The target is an antitoxin YezG family protein from Pseudomonas sp. GD03985.

Target sequence: MTPKIEESYREIAISVYNELPEIGWKKAVYTYQVICGYSSQNGYFLSSEGQRSKTFVIDGAGFDALLQLRDEMAAQHASGQAWYTANFSLTPDGKFNFDFDYDHLPTFDIMPDPEDWLEEFKKYPRPELQAQIQDWIDGRVPDKDWRLLVERLEQLASH

Starting minibinder sequence: DSVSIDVYVAKAEDGDELYVTVTYERDEGGDILTVTIRLASEDAELLRELAEDAEEEVGMEIVEETEDVVILRAEIDEETLREFLRRYRLFRQ

Computed backbone of the complex, before any changes:
Amino acid sequence: MTPKIEESYREIAISVYNELPEIGWKKAVYTYQVICGYSSQNGYFLSSEGQRSKTFVIDGAGFDALLQLRDEMAAQHASGQAWYTANFSLTPDGKFNFDFDYDHLPTFDIMPDPEDWLEEFKKYPRPELQAQIQDWIDGRVPDKDWRLLVERLEQLASH
Amino acid sequence: DSVSIDVYVAKAEDGDELYVTVTYERDEGGDILTVTIRLASEDAELLRELAEDAEEEVGMEIVEETEDVVILRAEIDEETLREFLRRYRLFRQ
């Protein structure tokens, strides 16, 4: 783990912590799903009574640190791949944990446009999907079916 | 379930010029999103232009405006939100 990665971890943890009440919480959970230029966040905390809070997001330095973390970790990865999901947790004693998923394409509630996926695969290729991506670029897949194409790509990538 | 969609815009040597953060909640039917969009930039003129475009072309309400942040709100369907987000794709790379 490099100093840049450690700094990014701390900036993210601070940003999540700043979204929490001063007292009365026992765990914060923050999930970040991303492709190039398109991402989704979902943060919440469990109250001391175990109730889930409303959803929060982070911005500013913590969000910048997430973007930098992804690029830095991909640059250090043996295959040059980037993760798609960061799972973060934090407890009141200041202990935190990250878990990164490199294998499952994100499932977004609001699906990105085909162009967003094409940018992602241009930067971080998935060779096993190249023919299907090429058909998409060539216009052989109808635009209205692109959601089904992404779902199929997700299944193939997860296999 | 609230989901945030962030569209990050950067210029090559200047770093970040525009942050777009979208927070939304779906209604009970799932067809309508209550959307809050935060545009952040050091370029106040860019923010003013983007806010005017959002207000005039999409009908979004400006609920906060400072020199470096504009907050917009709307109740729109998913397709309208996706079309709006395409406006910022030209600022990426």
């Amino acid at each position: 783990m490099t100093p840049k990665i450690e700094e990014s971890y701390r900036e993210i943890a601070i940003s999540v912590y700043n979204e929490l009440p001063e007292i009365g919480w026992k765990k914060a959970v923050y999930t970040y799903q991303v492709i190039c230029g398109y991402s989704s966040q979902n943060g919440y905390f469990l109250s001391s009574e175990g109730q889930r809070s409303k959803t929060f997001v982070i911005d500013g330095a913590g969000f910048d640190a997430l973007l930098q973390l992804r690029d830095e970790m991909a640059a250090q990865h043996a295959s040059g791949q980037a993760w798609y999901t960061a799972n973060f947790s934090l407890t009141p004693d200041g202990k935190f944990n990250f878990d990164f998923d490199y294998d499952h394409l994100p499932t977004f509630d609001i699906m990105p446009d085909p162009e967003d996926w094409l940018e992602e695969f241009k930067k971080y290729p998935r060779p096993e999907l190249q023919a299907q991506i090429q058909d998409w670029i060539d216009g052989r897949v109808p635009d209205k079916d692109w959601r089904l194409l992404v779902e199929r790509l997700e299944q193939l990538a997860s296999h | 379930d609230s989901v945030s969609i962030d569209v990050y815009v950067a210029k090559a040597e200047d770093g970040d010029e525009l942050y777009v953060t979208v927070t939304y909640e779906r209604d009970e039917g799932g067809d309508i999103l209550t959307v809050t969009i935060r545009l952040a930039s050091e370029d106040a003129e860019l923010l003013r232009e983007l806010a005017e475009d959002a207000e005039e072309e999409v009908g979004m309400e400006i609920v906060e405006e400072t020199e470096d942040v504009v907050i917009l709100r709307a109740e729109i369907d998913e397709e309208t939100l996706r079309e709006f987000l395409r406006r910022y794709r030209l600022f990426r790379q």

All structures and binding changes described here are computed predictions, and none has been checked by experiment.

Problem: What does S4→A + R38→K do to the starting design? The binder's S4, on strand 1, makes no lasting target contact, while its R38, on strand 3, forms a salt bridge with target D59.

Solution: Predicted binding is improved, and both substitutions are kept. K38 preserves the bridge, A4 grazes target D109, and the binder shifts position. These contacts do not explain the gain.

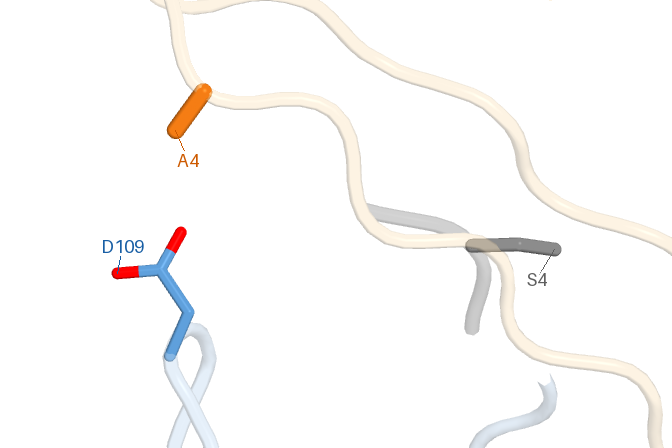
S4→A near target D109, with the old binder overlaid on the new pose, the old side chain gray, the new one orange and target residues blue. In every panel, a dashed line is a polar contact in that particular model; a bond that most other predictions lack is treated as absent in the text.

Problem: How does Y19→H + E78→P + R86→G fare? Binder Y19, on strand 2, lies against target G60, F63 and D64 and hydrogen-bonds to D64. On helix 2, E78 rests on target I110 and R86 pairs with target D113.

Solution: Predicted binding is essentially unchanged, so the candidate is set aside. In a shifted pose, H19 contacts target F63, while P78 and G86 only brush their former partners. Why the lost contacts cost so little is unclear.

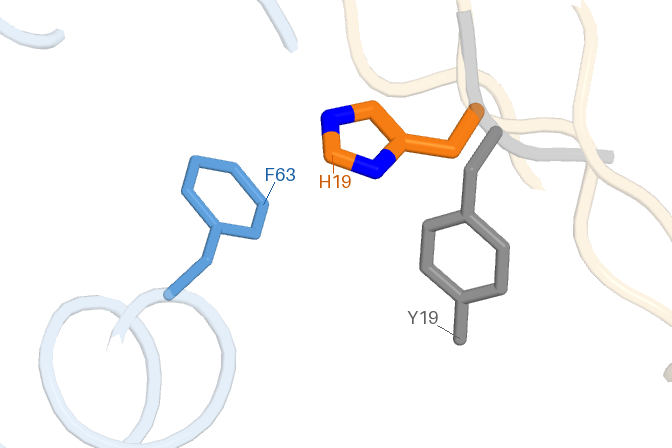
Y19→H beside target F63, with the old binder overlaid on the new pose.

Problem: What follows from V3→E + D6→N + Y19→R? On binder strand 1, V3 has no stable partner and D6 sits near the similarly charged target D109. Y19 still meets target G60, F63 and D64.

Solution: This candidate scores above the best design so far and replaces it. R19 forms a salt bridge with target D64, N6 lightly touches target Y38 and S39, and E3 stays free as the pose shifts. Adding an attraction and removing a repulsion plausibly both suit this acidic surface.

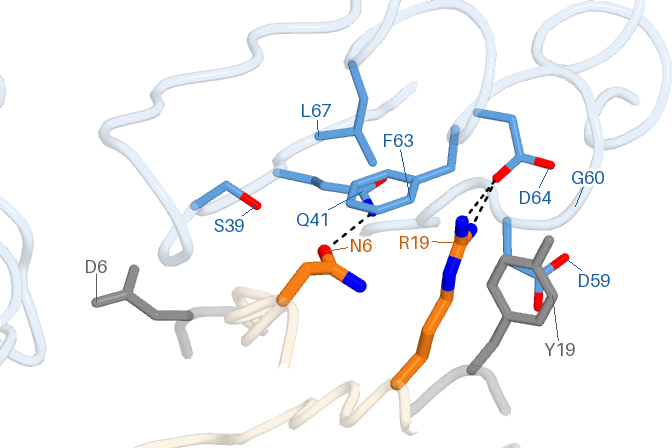
Y19→R and D6→N with target S39, Q41, F63 and D64.

Problem: Does R26→N + E78→K help or hurt? Binder R26, on strand 2, bridges to target D109, and E78 contacts target I110 and pairs with target R147.

Solution: The modelled interface deteriorates. N26 loses contact, while K78 takes over the D109 bridge and stays against I110. Trading the original bridges for this one may be a poor exchange, despite extra packing elsewhere.

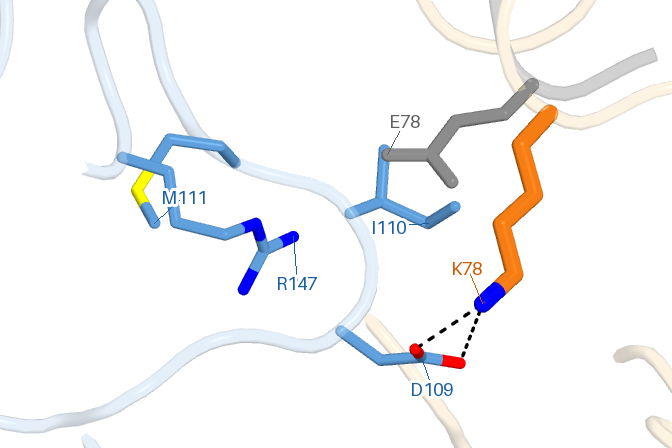
E78→K among target D109, I110, M111 and R147.

Problem: What about V7→H + Y24→V? Binder V7, on strand 1, skims target G37 and Y38. Y24, on strand 2, hydrogen-bonds to target D109 and leans on target I110.

Solution: Predicted binding is greatly reduced. H7 gains backbone hydrogen bonds to target S39 and contact with target F63, but V24 no longer reaches the target. Losing the tyrosine's ring and hydroxyl probably outweighs those gains, though H7 could share the blame.

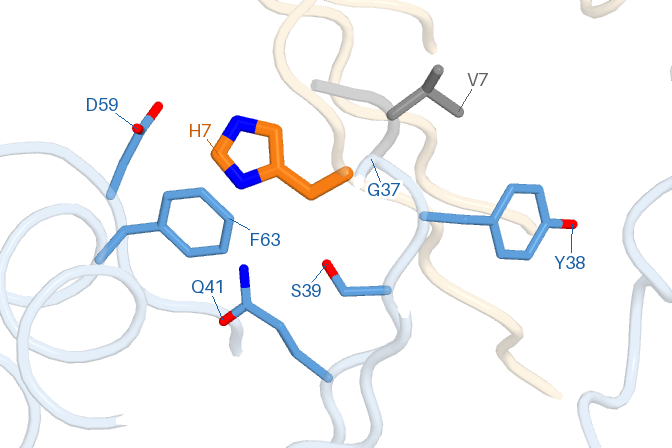
V7→H with target G37, Y38, S39 and F63.

Problem: Where does A4→G + L81→F lead? Binder A4 now has no consistent contact, and L81, on helix 2, just reaches target I110.

Solution: The pair is predicted to destabilize the complex. F81 settles against I110, G4 grazes target D109, and packing appears at target T55 and V57. The contacts do not account for the loss, but glycine's flexibility may weaken strand 1.

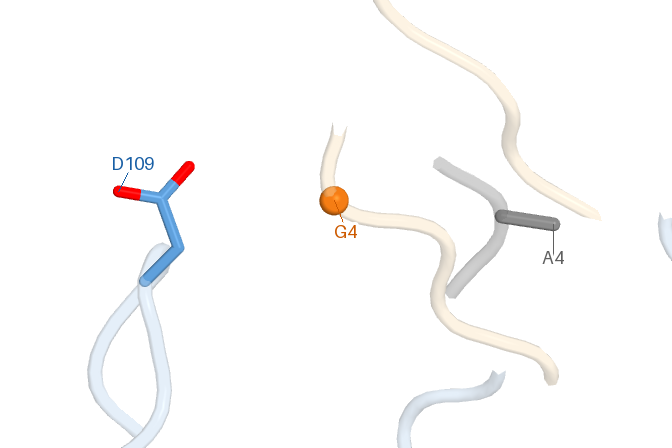
A4→G near target D109, with the old binder overlaid on the new pose.

Problem: What is the effect of N6→L + R26→N + R82→Y? Binder N6 brushes target Y38 and S39, and R26 pairs with target D109. R82, on helix 2, lies against target I110 and W146, hydrogen-bonds to the M111 backbone and bridges to D113.

Solution: The candidate scores far below the best design so far. L6 rests on Y38, N26 disengages, and Y82 keeps the packing and hydrogen-bonds to D113. Removing positive charges from the target's acidic loop is a likely cause, even though binder R19 gains a bridge to target D59.

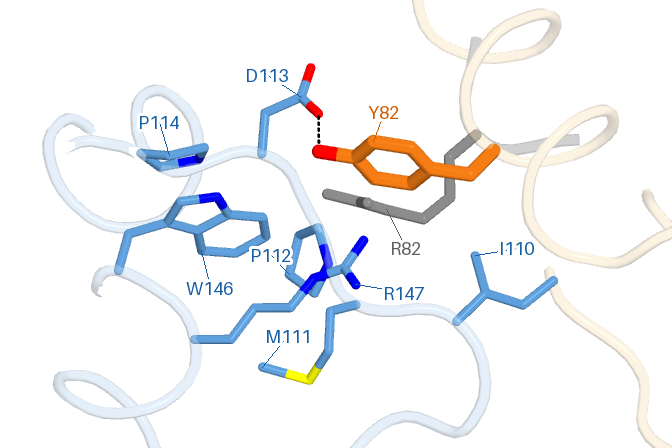
R82→Y with target I110, M111, D113 and W146.

Problem: How does the complex respond to Y8→I + V9→Y + T21→M? Binder Y8, on strand 1, sits against target G37. Neither its neighbour V9 nor T21, on strand 2, holds a target contact.

Solution: The modelled interface improves, and all three substitutions carry forward. I8 makes a backbone-to-backbone hydrogen bond with G37 and meets target L67, M21 covers target V57 and D59, and Y9 stays free. Binder N6 now also pairs with the backbone of target S39. Better strand pairing and added nonpolar contact probably act together.

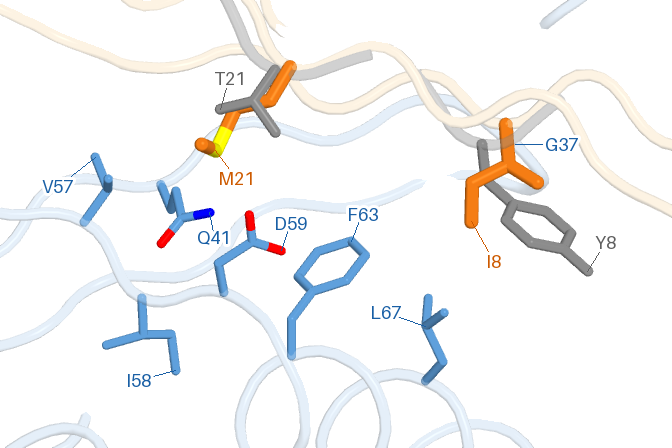
Y8→I and T21→M with target G37, V57, D59 and L67.

Problem: What happens with S2→I + R82→K? Binder S2, in the opening loop, hydrogen-bonds through its backbone to target N42 and T55. R82 engages target I110, M111 and D113.

Solution: The candidate scores about level with the best design so far and is not adopted. I2 retains the N42 bond, and K82 keeps the I110 packing and M111 bond without the D113 bridge. That bridge seems dispensable, perhaps because binder R86 also pairs with D113.

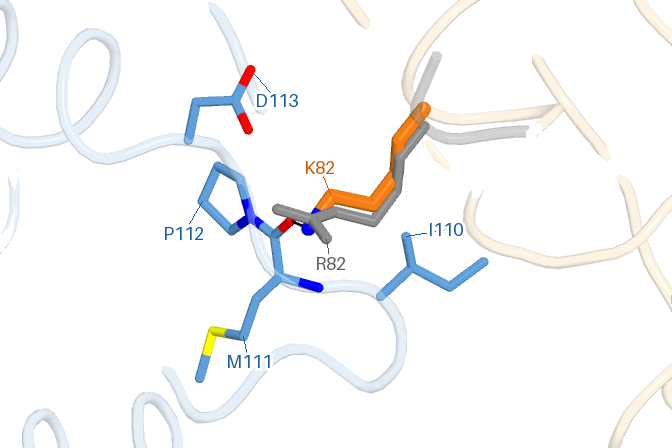
R82→K beside target I110, M111, P112 and D113.

Problem: What should we expect of S2→T + Y24→Q + L33→I? Binder S2 bonds to target N42 and T55, Y24 engages target D109 and I110, and L33, on strand 3, grazes I110.

Solution: The modelled interface deteriorates sharply. T2 touches T55 but loses the backbone bonds, and I33 loses contact. Q24 keeps both kinds of contact that tyrosine makes, so the size of the drop is hard to explain. A flexible amide may replace a rigid ring poorly.

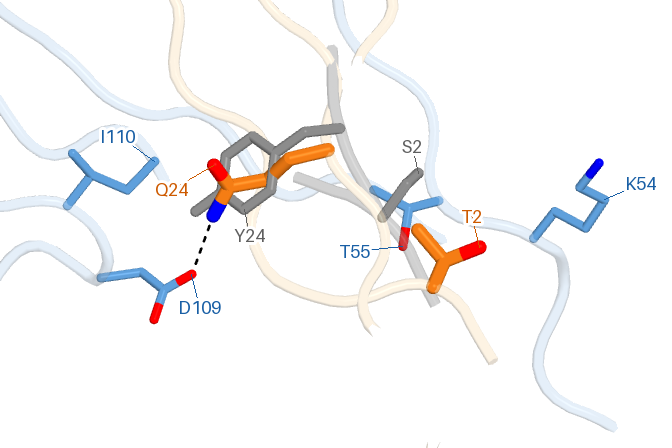
Y24→Q and S2→T with target K54, T55, D109 and I110.

Problem: How does T23→V + R82→K compare? Binder T23, on strand 2, has no regular target partner, while R82 holds target I110, M111 and D113.

Solution: Predicted binding is about unchanged, and neither substitution is kept. V23 remains unengaged, and K82 retains only the I110 packing. A long, positive side chain again appears sufficient here.

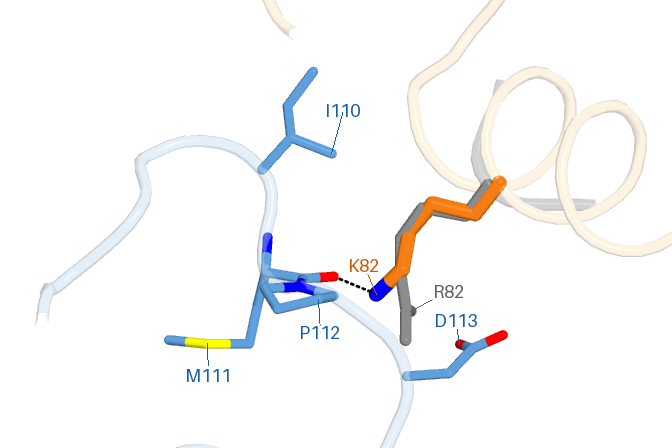
R82→K against the target loop from I110 to D113.

Problem: What comes of I5→Y + R19→F + R82→K? Binder I5, on strand 1, nestles against target Y38 and I110, R19 bridges to target D64, and R82 meets target I110, M111 and D113.

Solution: Together they are predicted to destabilize the complex. Y5 moves to target T55, F19 trades its bridge for contact with target F63, and K82 keeps I110 and M111. Since K82 is tolerated in earlier candidates, suspicion falls on the aromatic substitutions, despite new packing by binder V7 and Y9.

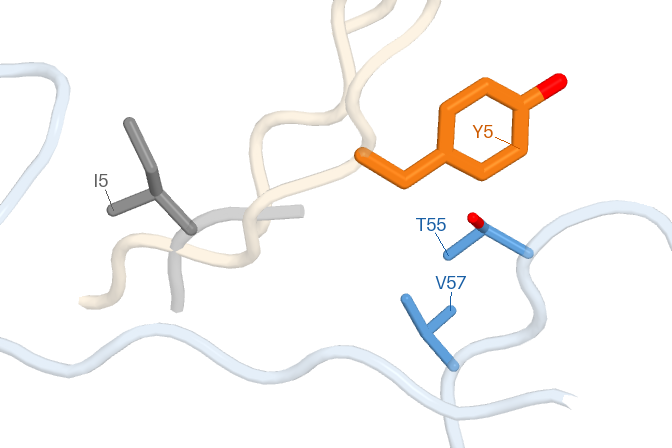
I5→Y near target T55 and V57, with the old binder overlaid on the new pose.

Problem: Which way does N6→R + K38→F go? Binder N6 hydrogen-bonds with target S39 and Q41 and lies against F63, while K38 pairs with target D59.

Solution: Predicted binding is reduced. R6 merely brushes Q41, F38 finds no partner, and binder R86 loses its packing against target D113. Disturbed strand pairing, the missing salt bridge or both could be responsible.

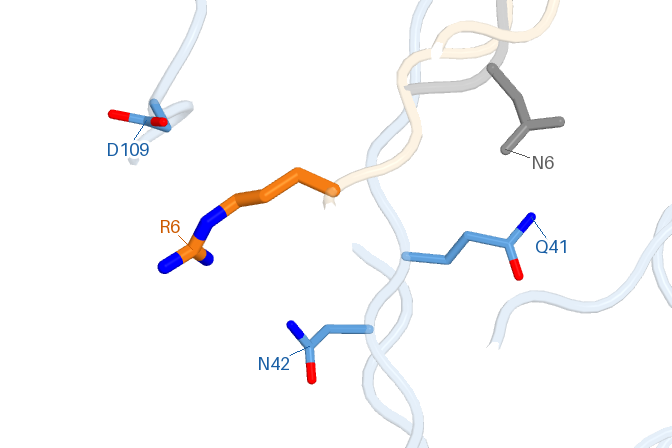
N6→R with target Q41, N42 and D109, the old binder overlaid on the new pose.

Problem: What does S2→L + Y24→K + R82→Y bring? Binder S2 bonds to target N42 and T55, Y24 meets target D109 and I110, and R82 contacts target I110, M111 and D113.

Solution: This combination is predicted to destabilize the complex severely. L2 only skims target R52 and T55, and Y82 hardly reaches I110. K24 bridges to D109, but binder R26 loses its own bridge there and E78 leaves I110. The new charge pair apparently cannot make up for uncovering I110 and losing hydrogen bonds.

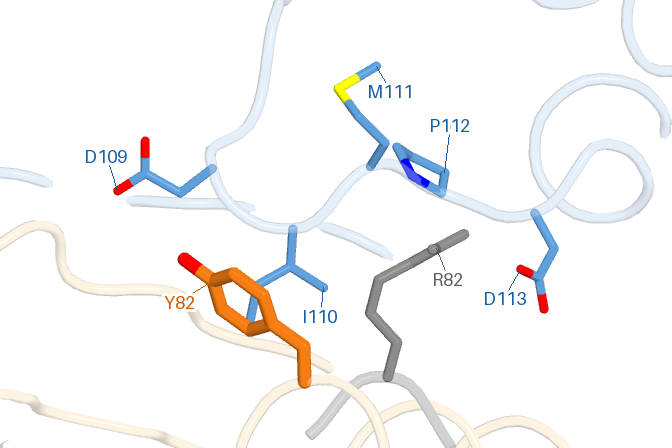
R82→Y with target D109, I110, M111 and D113.

Problem: How does D1→L + I8→A + R26→T turn out? Binder D1, at the chain's start, bridges to target R52 and hydrogen-bonds to T55. I8 engages target G37 and L67, and R26 pairs with target D109.

Solution: It scores far below the best design so far. L1 and T26 lose contact, while A8 moves to target Y38 and the S39 backbone. The lost salt bridges and altered strand pairing may all contribute.

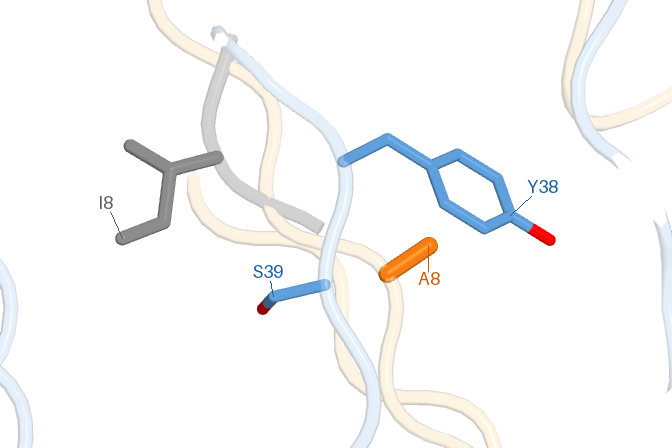
I8→A beside target Y38 and S39, with the old binder overlaid on the new pose.

Problem: What results from R26→K + L33→A + E78→D? Binder R26 bridges to target D109, while L33 grazes target I110 and E78 rests against it.

Solution: Predicted binding is reduced, although every charge is preserved. K26 keeps the bridge, A33 loses contact, and D78 only skims D109 and I110. Shorter side chains may fit less well around I110, even with binder I32 and L81 moving in.

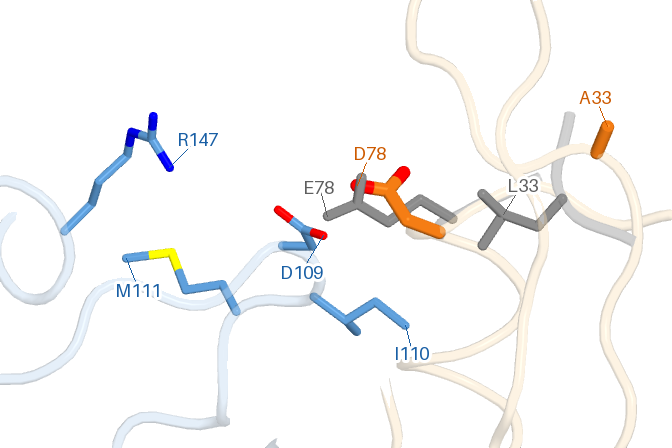
E78→D and L33→A with target D109, I110, M111 and R147.

Problem: And how does Y24→F + R82→K do? Binder Y24 hydrogen-bonds to target D109 and leans on I110, while R82 engages target I110, M111 and D113.

Solution: The modelled interface deteriorates. F24 lies against D109 and I110 without the hydrogen bond, and K82 gives up the D113 bridge. Because K82 also appears in candidates that score about level, the missing tyrosine hydroxyl is the likelier cause.

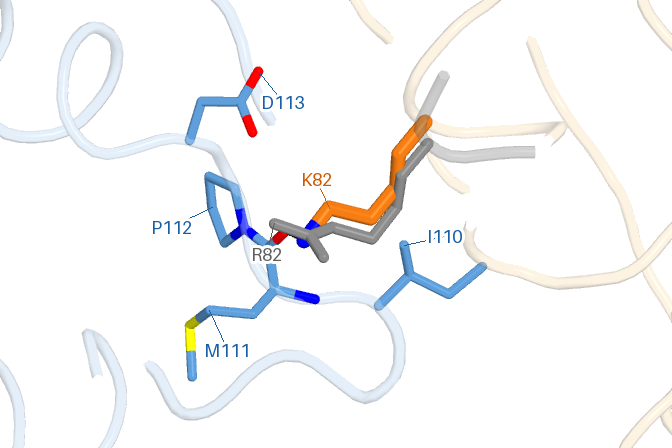
R82→K alongside target I110, M111, P112 and D113.

The best design overall carries V3→E + S4→A + D6→N + Y8→I + V9→Y + Y19→R + T21→M + R38→K. It scores far above the starting design, and its interface is predicted with confidence.

Final sequence: DSEAINVIYAKAEDGDELRVMVTYERDEGGDILTVTIKLASEDAELLRELAEDAEEEVGMEIVEETEDVVILRAEIDEETLREFLRRYRLFRQ

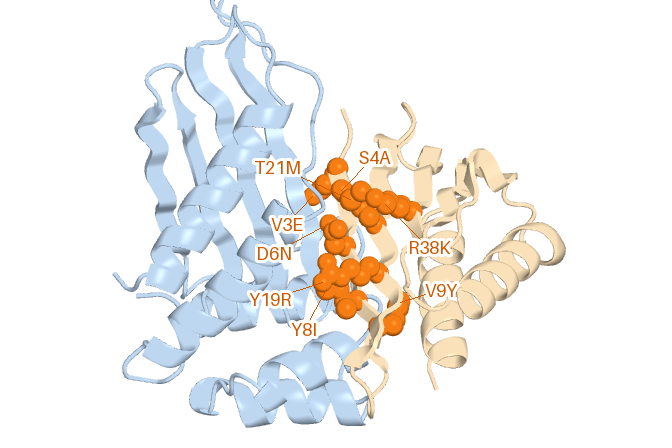
The final complex, with the target pale blue, the binder pale orange and side chains that differ from the start as orange spheres.

What, then, does this target want from a binder? The predictions favor a first strand that pairs with the target's backbone, through binder A4, N6 and I8 to target Q41, S39 and G37. They favor a neutral, polar side chain at position 6 and nonpolar ones nearby: I5 against target Y38 and I110, I8 against target L67, and M21 against target V57.

They also favor matching charges. Binder R19, R26 and K38 face target D64, D109 and D59, respectively. Binder R82 and R86 face target D113, R89 faces target D116, and D1 meets target R52. Around target I110, the preferred binder residues are tyrosine at 24, with both ring and hydroxyl, glutamate at 78, and arginine or lysine at 82.

Because substitutions come in groups, the warnings for single positions are inferences. The predictions disfavor replacing binder Y24, removing the positive charge at 26 or 82, and putting glycine at 4, tyrosine at 5 or arginine at 6 in the pairing strand.